Side-chain replacements in a minibinder against a peptidase S24/S26 domain

The target was the peptidase S24/S26A/S26B/S26C domain-containing protein of Jeotgalibacillus malaysiensis.

Target sequence: MNLSEAGLELFRKHLDVSGTFEMSGKGTSMFPLIIEGERCVFKSVSGQVFTPGSIYLYADDQGRFVVHRLIYEKQSGLYLKGDANLGMDPVIKADQVIGELMKVKKQSKWVGPNDGMWKVHAHLLQRHWYRKCIVRLSKKKR

Starting binder sequence: MTKEEKKKKLDKLFDENKNLRKNFKKLDGGSGSRDDFQISAESQLKKVFKDNDEAYEEFKKILEA

The predicted pose of the binder on its target:
Amino acid sequence: MNLSEAGLELFRKHLDVSGTFEMSGKGTSMFPLIIEGERCVFKSVSGQVFTPGSIYLYADDQGRFVVHRLIYEKQSGLYLKGDANLGMDPVIKADQVIGELMKVKKQSKWVGPNDGMWKVHAHLLQRHWYRKCIVRLSKKKR
Amino acid sequence: MTKEEKKKKLDKLFDENKNLRKNFKKLDGGSGSRDDFQISAESQLKKVFKDNDEAYEEFKKILEA
């Protein structure tokens, strides 16, 4: 077992025991919902039920942590995408998912899926012009 | 050991080593497609525990029990 796999297994066990887990968002792929450095709270995933539109923490095939939105599930696996990315992630399997994003710390308060800012952003993601706009703006932050 | 017993022991470990809670808040997630965000779970755990090998071994012991 390589070192990345051993560390990942310890991490999974920790989340399973603790139930929730806090991690800072890094990078710009989830701009503007998650801006680099903002704290994110994840809950452990139980079972194999995944909800399109929800945001998941997963480990990619190289053991790296990725926080992206589930677009759809097919027989081949789960298809996720960063909100500010042009393309889909490579397909992943259900057992690569570590947690589900529950809230992001925006300035001094936590924002979750029931808050207006989150709902408006999620709704606008269905519009091609909005996706192109946030991709362009996220590159200025890179 | 049950999940409840593990959680109780982890809470004790973190209460006795308060820097660990702060360090867990500094962990990073990101896109695997970005060059500067390729961070493994092992390297993140090393960020949390740093030079506190005793706490790291206890953390592993509790979780692997």
């Amino acid at each position: 077992m390589n070192l990345s796999e051993a560390g990942l297994e310890l991490f999974r066990k920790h989340l399973d025991v603790s139930g929730t887990f806090e991690m800072s968002g890094k990078g710009t792929s989830m701009f503007p919902l998650i801006i680099e450095g903002e704290r994110c709270v994840f809950k452990s995933v139980s079972g194999q039920v995944f909800t399109p539109g929800s945001i998941y923490l997963y480990a990619d095939d190289q053991g790296r942590f990725v926080v992206h939105r589930l677009i759809y599930e097919k027989q081949s696996g789960l298809y996720l995408k960063g909100d500010a990315n042009l393309g889909m992630d490579p397909v992943i399997k259900a057992d690569q998912v570590i947690g589900e994003l529950m809230k992001v710390k925006k300035q001094s308060k936590w924002v979750g899926p029931n808050d207006g800012m989150w709902k408006v952003h999620a709704h606008l993601l269905q519009r091609h012009w909005y996706r192109k706009c946030i991709v362009r703006l996220s590159k200025k932050k890179r | 050991m049950t999940k409840e017993e593990k959680k109780k022991k982890l809470d004790k470990l973190f209460d006795e080593n308060k820097n660990l809670r702060k360090n867990f808040k500094k962990l990073d997630g990101g896109s695997g497609s970005r060059d500067d965000f390729q961070i493994s779970a092992e390297s993140q755990l090393k960020k949390v525990f740093k030079d506190n090998d005793e706490a790291y071994e206890e953390f592993k012991k509790i979780l692997e029990a």

Every structure and every effect on binding described here was computed, and none was measured.

Model output for the first mutant, G29W, S31D and E64N, indicated improved binding. The starting binder had no reliable placement. Now its loop residue Trp29 lay against target Met23, Ile34, Cys40, Phe42, Phe65 and Val67, with backbone hydrogen bonds to Ser24 and Lys26. Binder Asp31 touched target Gly27, and Asn64 hydrogen-bonded to target Lys13. A large ring among such hydrophobic neighbours plausibly supplied an anchor that glycine could not. This became the template, the best design so far.

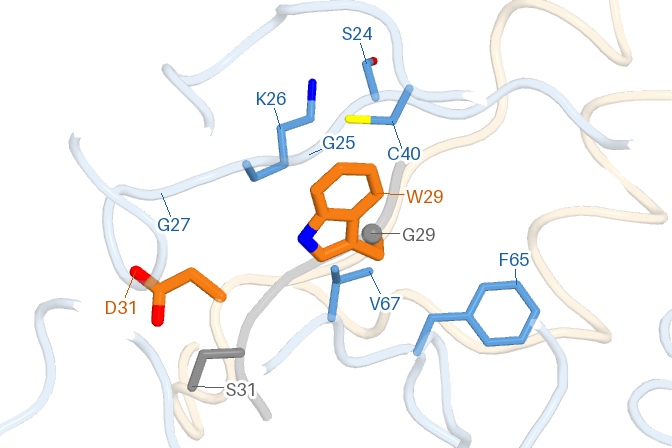
G29W and S31D near target Ser24, Lys26, Gly27 and Phe65, with old side chains gray, new ones orange and target residues blue. Throughout, dashed lines are the polar contacts of just the one model drawn; the text goes by what most predictions agree on, which may be fewer bonds.

The mutant R34E, I39F and A41P behaved as a compromised binder in the prediction. In the binder's third helix, Ala41 had touched target Gly7, Leu8, Phe11 and Phe65, whereas proline kept only Leu8 and Phe65. New loop contacts, from Glu34 to target Arg64 and Phe39 to target Lys26, apparently did not compensate. The template stayed.

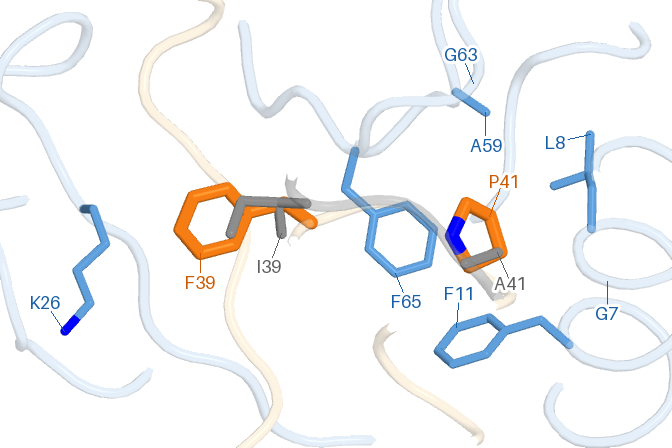
A41P and I39F with target Gly7, Leu8, Phe11, Lys26 and Phe65.

With D28E, F37L and I39F introduced, predicted affinity rose. All three sat in binder loops. Glu28 gave up aspartate's hydrogen bond to target Ser24 and rested against the oppositely charged Lys26, which Phe39 also touched. Leu37 reached target Arg64, where phenylalanine had made no lasting contact. We could not apportion the credit, and all three entered the template.

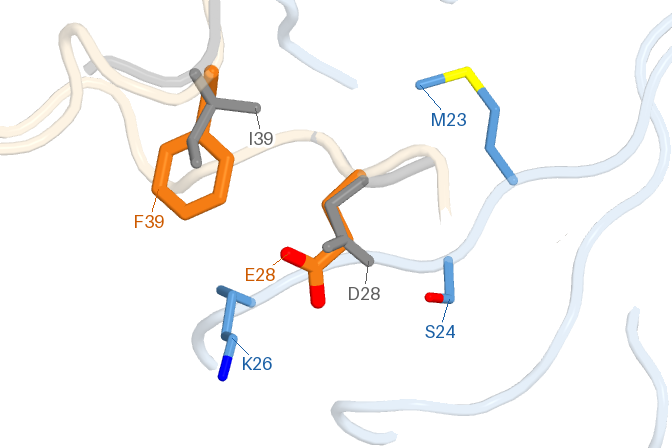
D28E and I39F beside target Met23, Ser24 and Lys26.

For K3H, W29L and L63T, the model reported severely impaired binding, with no trustworthy pose. In the template, Lys3 had formed a salt bridge with target Asp16, and Leu63, in the fourth helix, had covered target Leu10, Lys13 and His14. Leucine may have been too small for the space Trp29 filled, but the mutant altered all three contact sites at once.

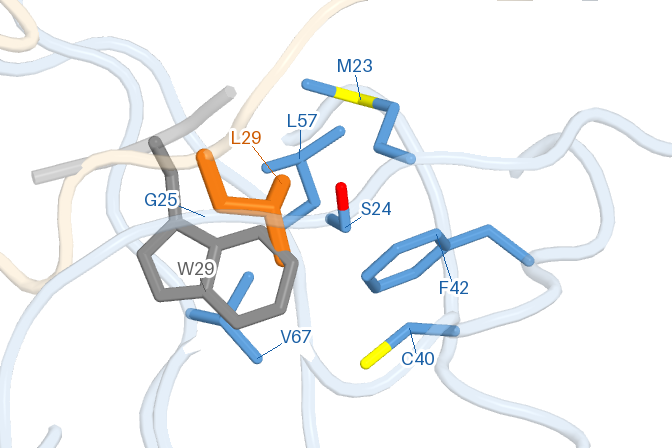
W29L among target Met23, Cys40, Phe42 and Val67.

The mutant K25M, A41Q and F59L was predicted to be a far poorer binder, and its pose moved. Binder Phe59 had lain on target His14, but leucine merely grazed Leu3 and Ala6. Polar Gln41 lost alanine's contact with target Leu8 and its backbone bond to Gly63. Met25 settled against target Glu22, while binder Lys3 left Asp16 and Val17.

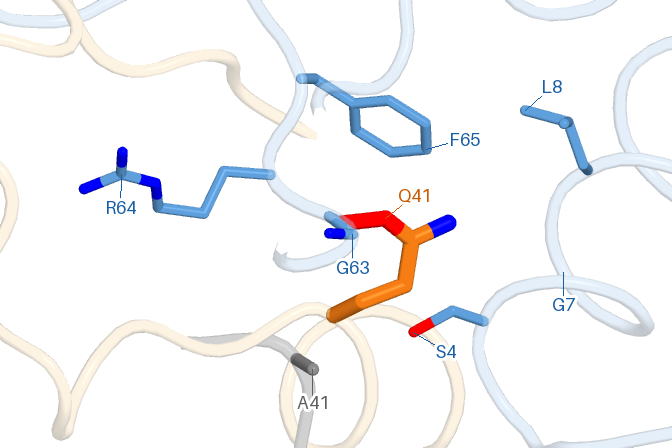
A41Q near target Ser4, Leu8, Gly63 and Phe65, with the old binder overlaid on the new pose.

With K6M, E28D and L63K in place, computed affinity fell sharply, and the binder could not be placed reliably. Its Lys6 had touched target Val17, and Glu28 target Lys26. An earlier template had tolerated Asp28, so suspicion fell more on the other two, particularly the charge put where Leu63 had met target Leu10.

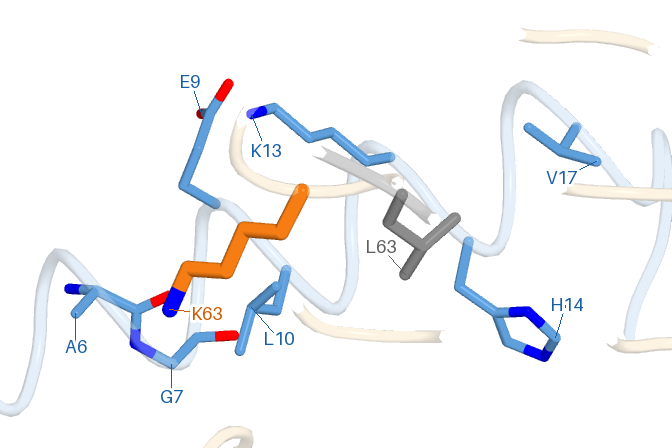
L63K overlaid on the earlier pose, near target Leu10, Lys13, His14 and Val17.

Model output for L10Q, W29Y and D31Q showed greatly impaired binding and no dependable pose. Binder Leu10 had touched target Val17, and Asp31 target Gly27. Glutamine made the first of those contacts polar, while tyrosine offered a smaller ring and a hydroxyl to Trp29's hydrophobic surroundings. Either could have contributed.

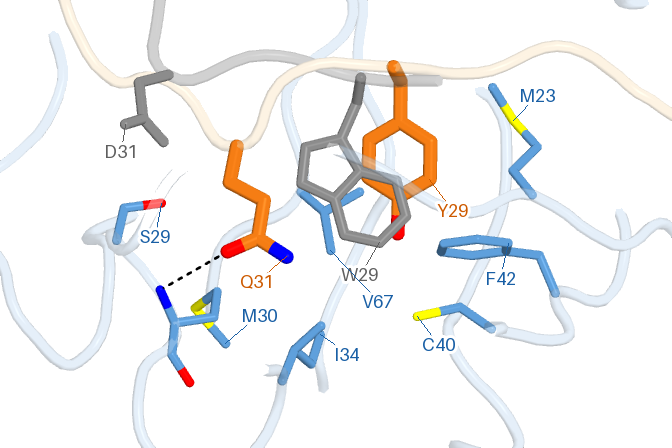
W29Y and D31Q with target Met23, Ile34, Cys40, Phe42 and Val67.

The mutant F14Y, F24V and E28W also behaved as a badly compromised binder in the model, with its placement uncertain. Phe14 and Phe24, from the binder's first and second helices, had both leaned on target His14. Valine removed one of those rings, and tryptophan put uncharged bulk beside target Lys26, but without a pose the cause remained open.

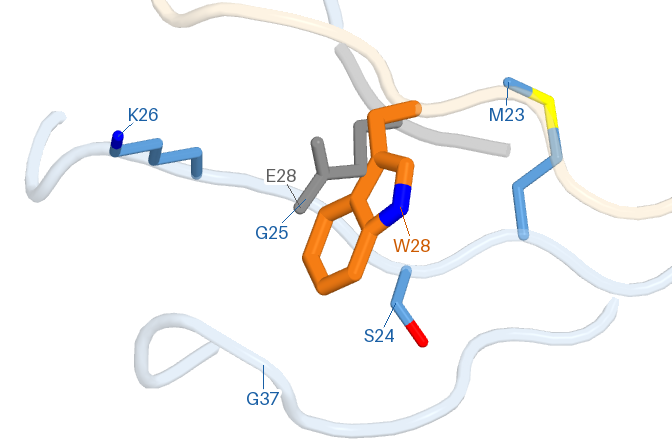
E28W near target Met23, Ser24, Gly25 and Lys26.

With K3R, E42A and F59R introduced, predicted affinity held about steady. Binder Arg3 exchanged lysine's salt bridge for hydrogen bonds to the backbone of target Asp16 and Val17. Ala42 still touched target Leu3 but lost glutamate's bond to Ser4. Arg59 hydrogen-bonded to target His14 and lay along Leu10. Gains and losses seemed to cancel, and the template was kept.

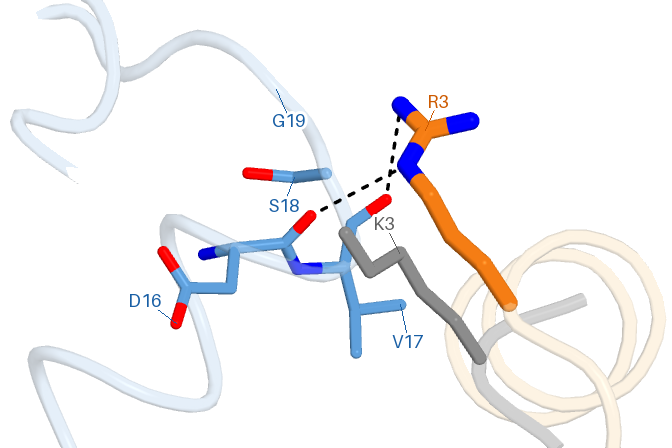
K3R beside target Asp16, Val17 and Ser18.

The model gave K18P, L27V and A41I improved binding. Binder Ile41 kept the backbone bond to target Gly63 and the contacts with Leu8 and Phe65, and added Gly7. A larger hydrophobic side chain appeared to suit this nonpolar patch. In the loop, Val27 traded leucine's contact with target Phe11 for Phe21 and Phe65. Position 18 had no persistent contact before or after. All three were carried forward.

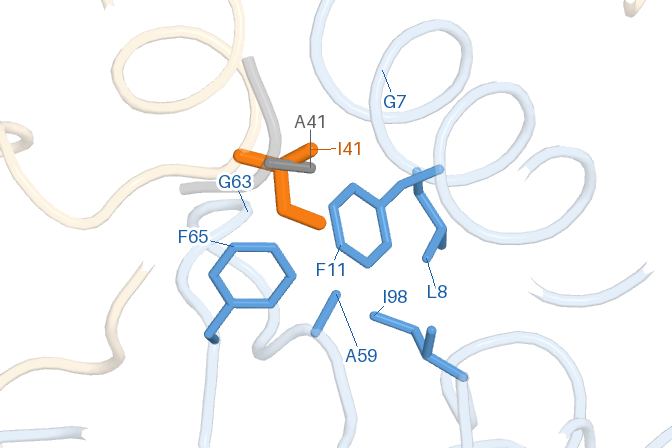
A41I among target Gly7, Leu8, Phe11, Gly63 and Phe65.

The mutant F14N, E42D and F59V was modelled as a much weaker binder, without a credible pose. It removed two binder rings that had rested on target His14. It also shortened Glu42, which had touched target Leu3 and hydrogen-bonded to the backbone of Gly7. Since a mutant with Ala42 had been tolerated, the missing rings seemed the likelier cause.

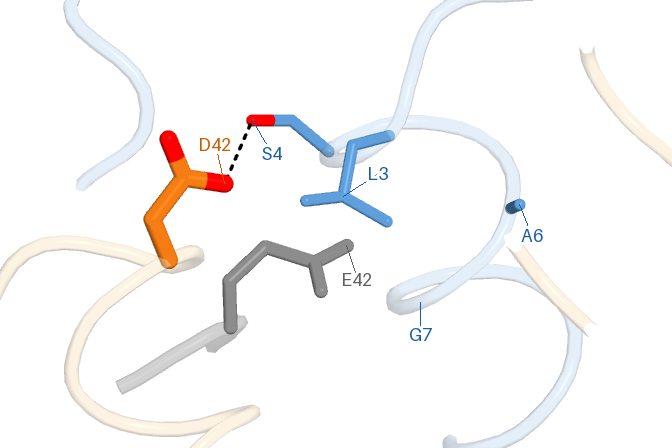
E42D near target Leu3, Ser4, Ala6 and Gly7.

With K3R, V27I and L37F introduced, computed affinity dropped steeply. Binder Arg3 only brushed target Asp16, where lysine had made a salt bridge. Ile27 touched target Phe11 in place of Phe65, Phe37 made no lasting contact, and binder Glu28 lost its salt bridge to target Lys26. These modest changes did not readily explain so large a fall.

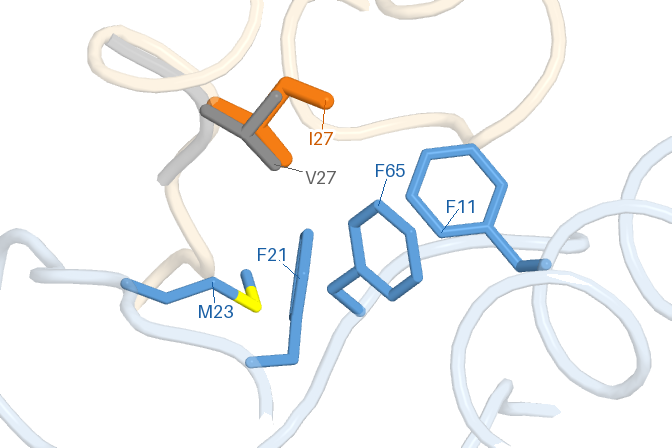
V27I among target Phe11, Phe21, Met23 and Phe65.

Model output for L10F, E16D and F59Y pointed to improved binding. In the binder's first helix, Phe10 retained leucine's contact with target Val17 and reached His14 as well. Tyr59 kept a ring on that histidine and added a hydrogen bond to it, while position 16 stayed off the interface. Closer engagement of His14 may have outweighed the loss of binder Lys3's salt bridge. This became the template.

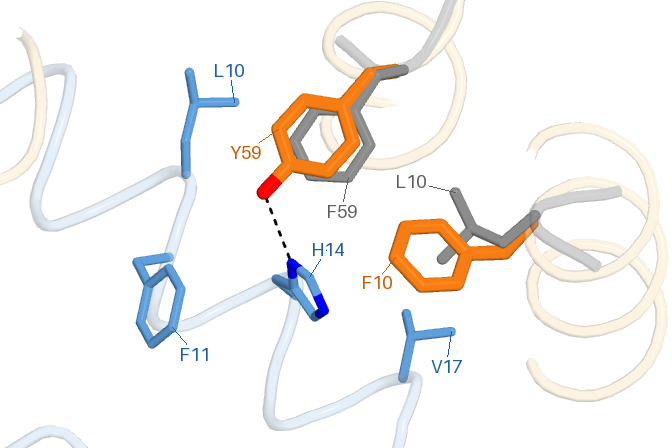
F59Y and L10F with target Leu10, Phe11, His14 and Val17.

The mutant E28L, K60Y and L63A behaved as a far weaker binder in the prediction. Binder Leu28 still touched target Lys26 but could not form glutamate's salt bridge. Ala63 kept only target Leu10, giving up Lys13, His14 and Val17. Tyr60 lay on Leu10 as lysine had, so the lost charge pair and the reduced packing were the likelier culprits.

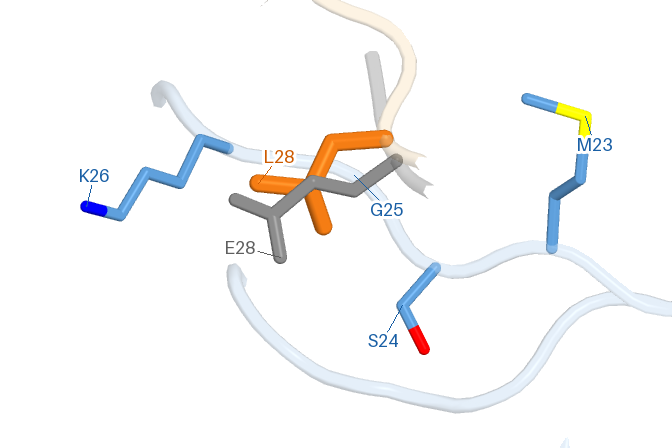
E28L beside target Ser24, Gly25 and Lys26.

With F10R, F14I and E42Q in place, predicted affinity fell. Binder Arg10 preserved the contacts with target His14 and Val17, and added hydrogen bonds to Ser18 and the His14 backbone. However, Ile14 lost phenylalanine's faint touch on His14, and Gln42 lost both target Leu3 and the bond to Gly7. The extra hydrogen bonds evidently did not rescue this combination.

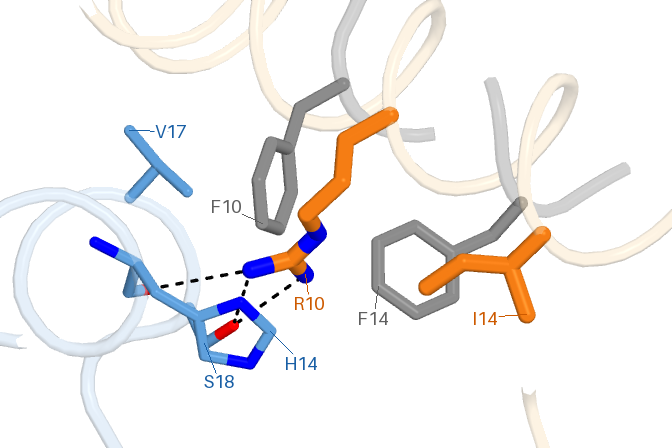
F10R and F14I near target His14, Val17 and Ser18.

For K3L, E42A and L63R, the model indicated strongly impaired binding and a displaced pose. Binder Arg63 left leucine's site for target Leu3 and Ala6, perhaps because its charge sat poorly near Lys13. Ala42 made no stable contact, binder Leu3 moved to target Glu9, and Phe10 lost target His14 and Val17. The template was retained.

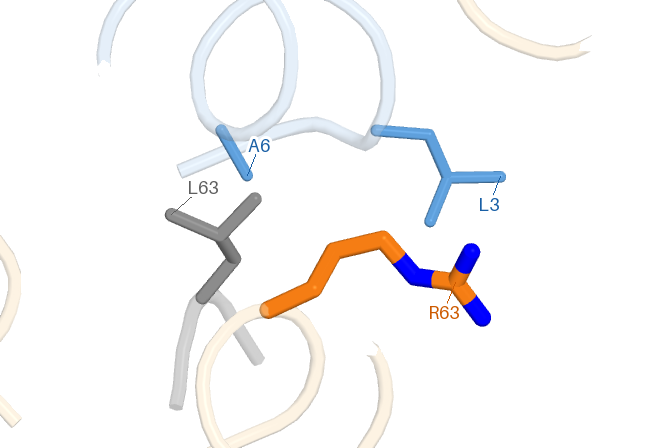
L63R near target Leu3 and Ala6, with the old binder overlaid on the new pose.

The best design was therefore the template completed by L10F, E16D and F59Y. It also carried G29W, S31D, E64N, D28E, F37L, I39F, K18P, L27V and A41I. Its interface was modelled with confidence, and its predicted binding far surpassed that of the starting design.

Final binder sequence: MTKEEKKKKFDKLFDDNPNLRKNFKKVEWGDGSRDDLQFSIESQLKKVFKDNDEAYEEYKKILNA

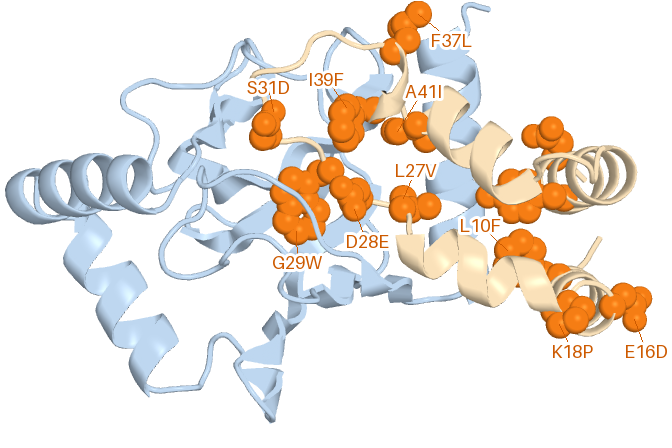
The final complex, with the target pale blue, the binder pale orange and side chains differing from the start as orange spheres.

So what did this target want? Replacements always came in groups, which makes each preference an inference. The predictions favored tryptophan at binder position 29, against target Met23, Ile34, Cys40, Phe42, Phe65 and Val67. Beside it they favored valine at 27, on target Phe21 and Phe65, and glutamate at 28, paired with target Lys26. Position 41 suited hydrophobic isoleucine, against target Gly7, Phe11 and Phe65, with Glu42 bonding to the target backbone.

Around target His14, the predictions favored aromatic rings at binder positions 10, 24 and 59, the last with a hydrogen-bonding hydroxyl. They also favored leucine at 63, spanning target Leu10, Lys13, His14 and Val17, with Asn64 bonded to Lys13. The replacements to avoid, going by the mutants predicted to bind less well, were smaller side chains at 29, small, polar or charged ones at 63, proline or glutamine at 41, aliphatic ones at 59, and any that removed the negative charge at 28.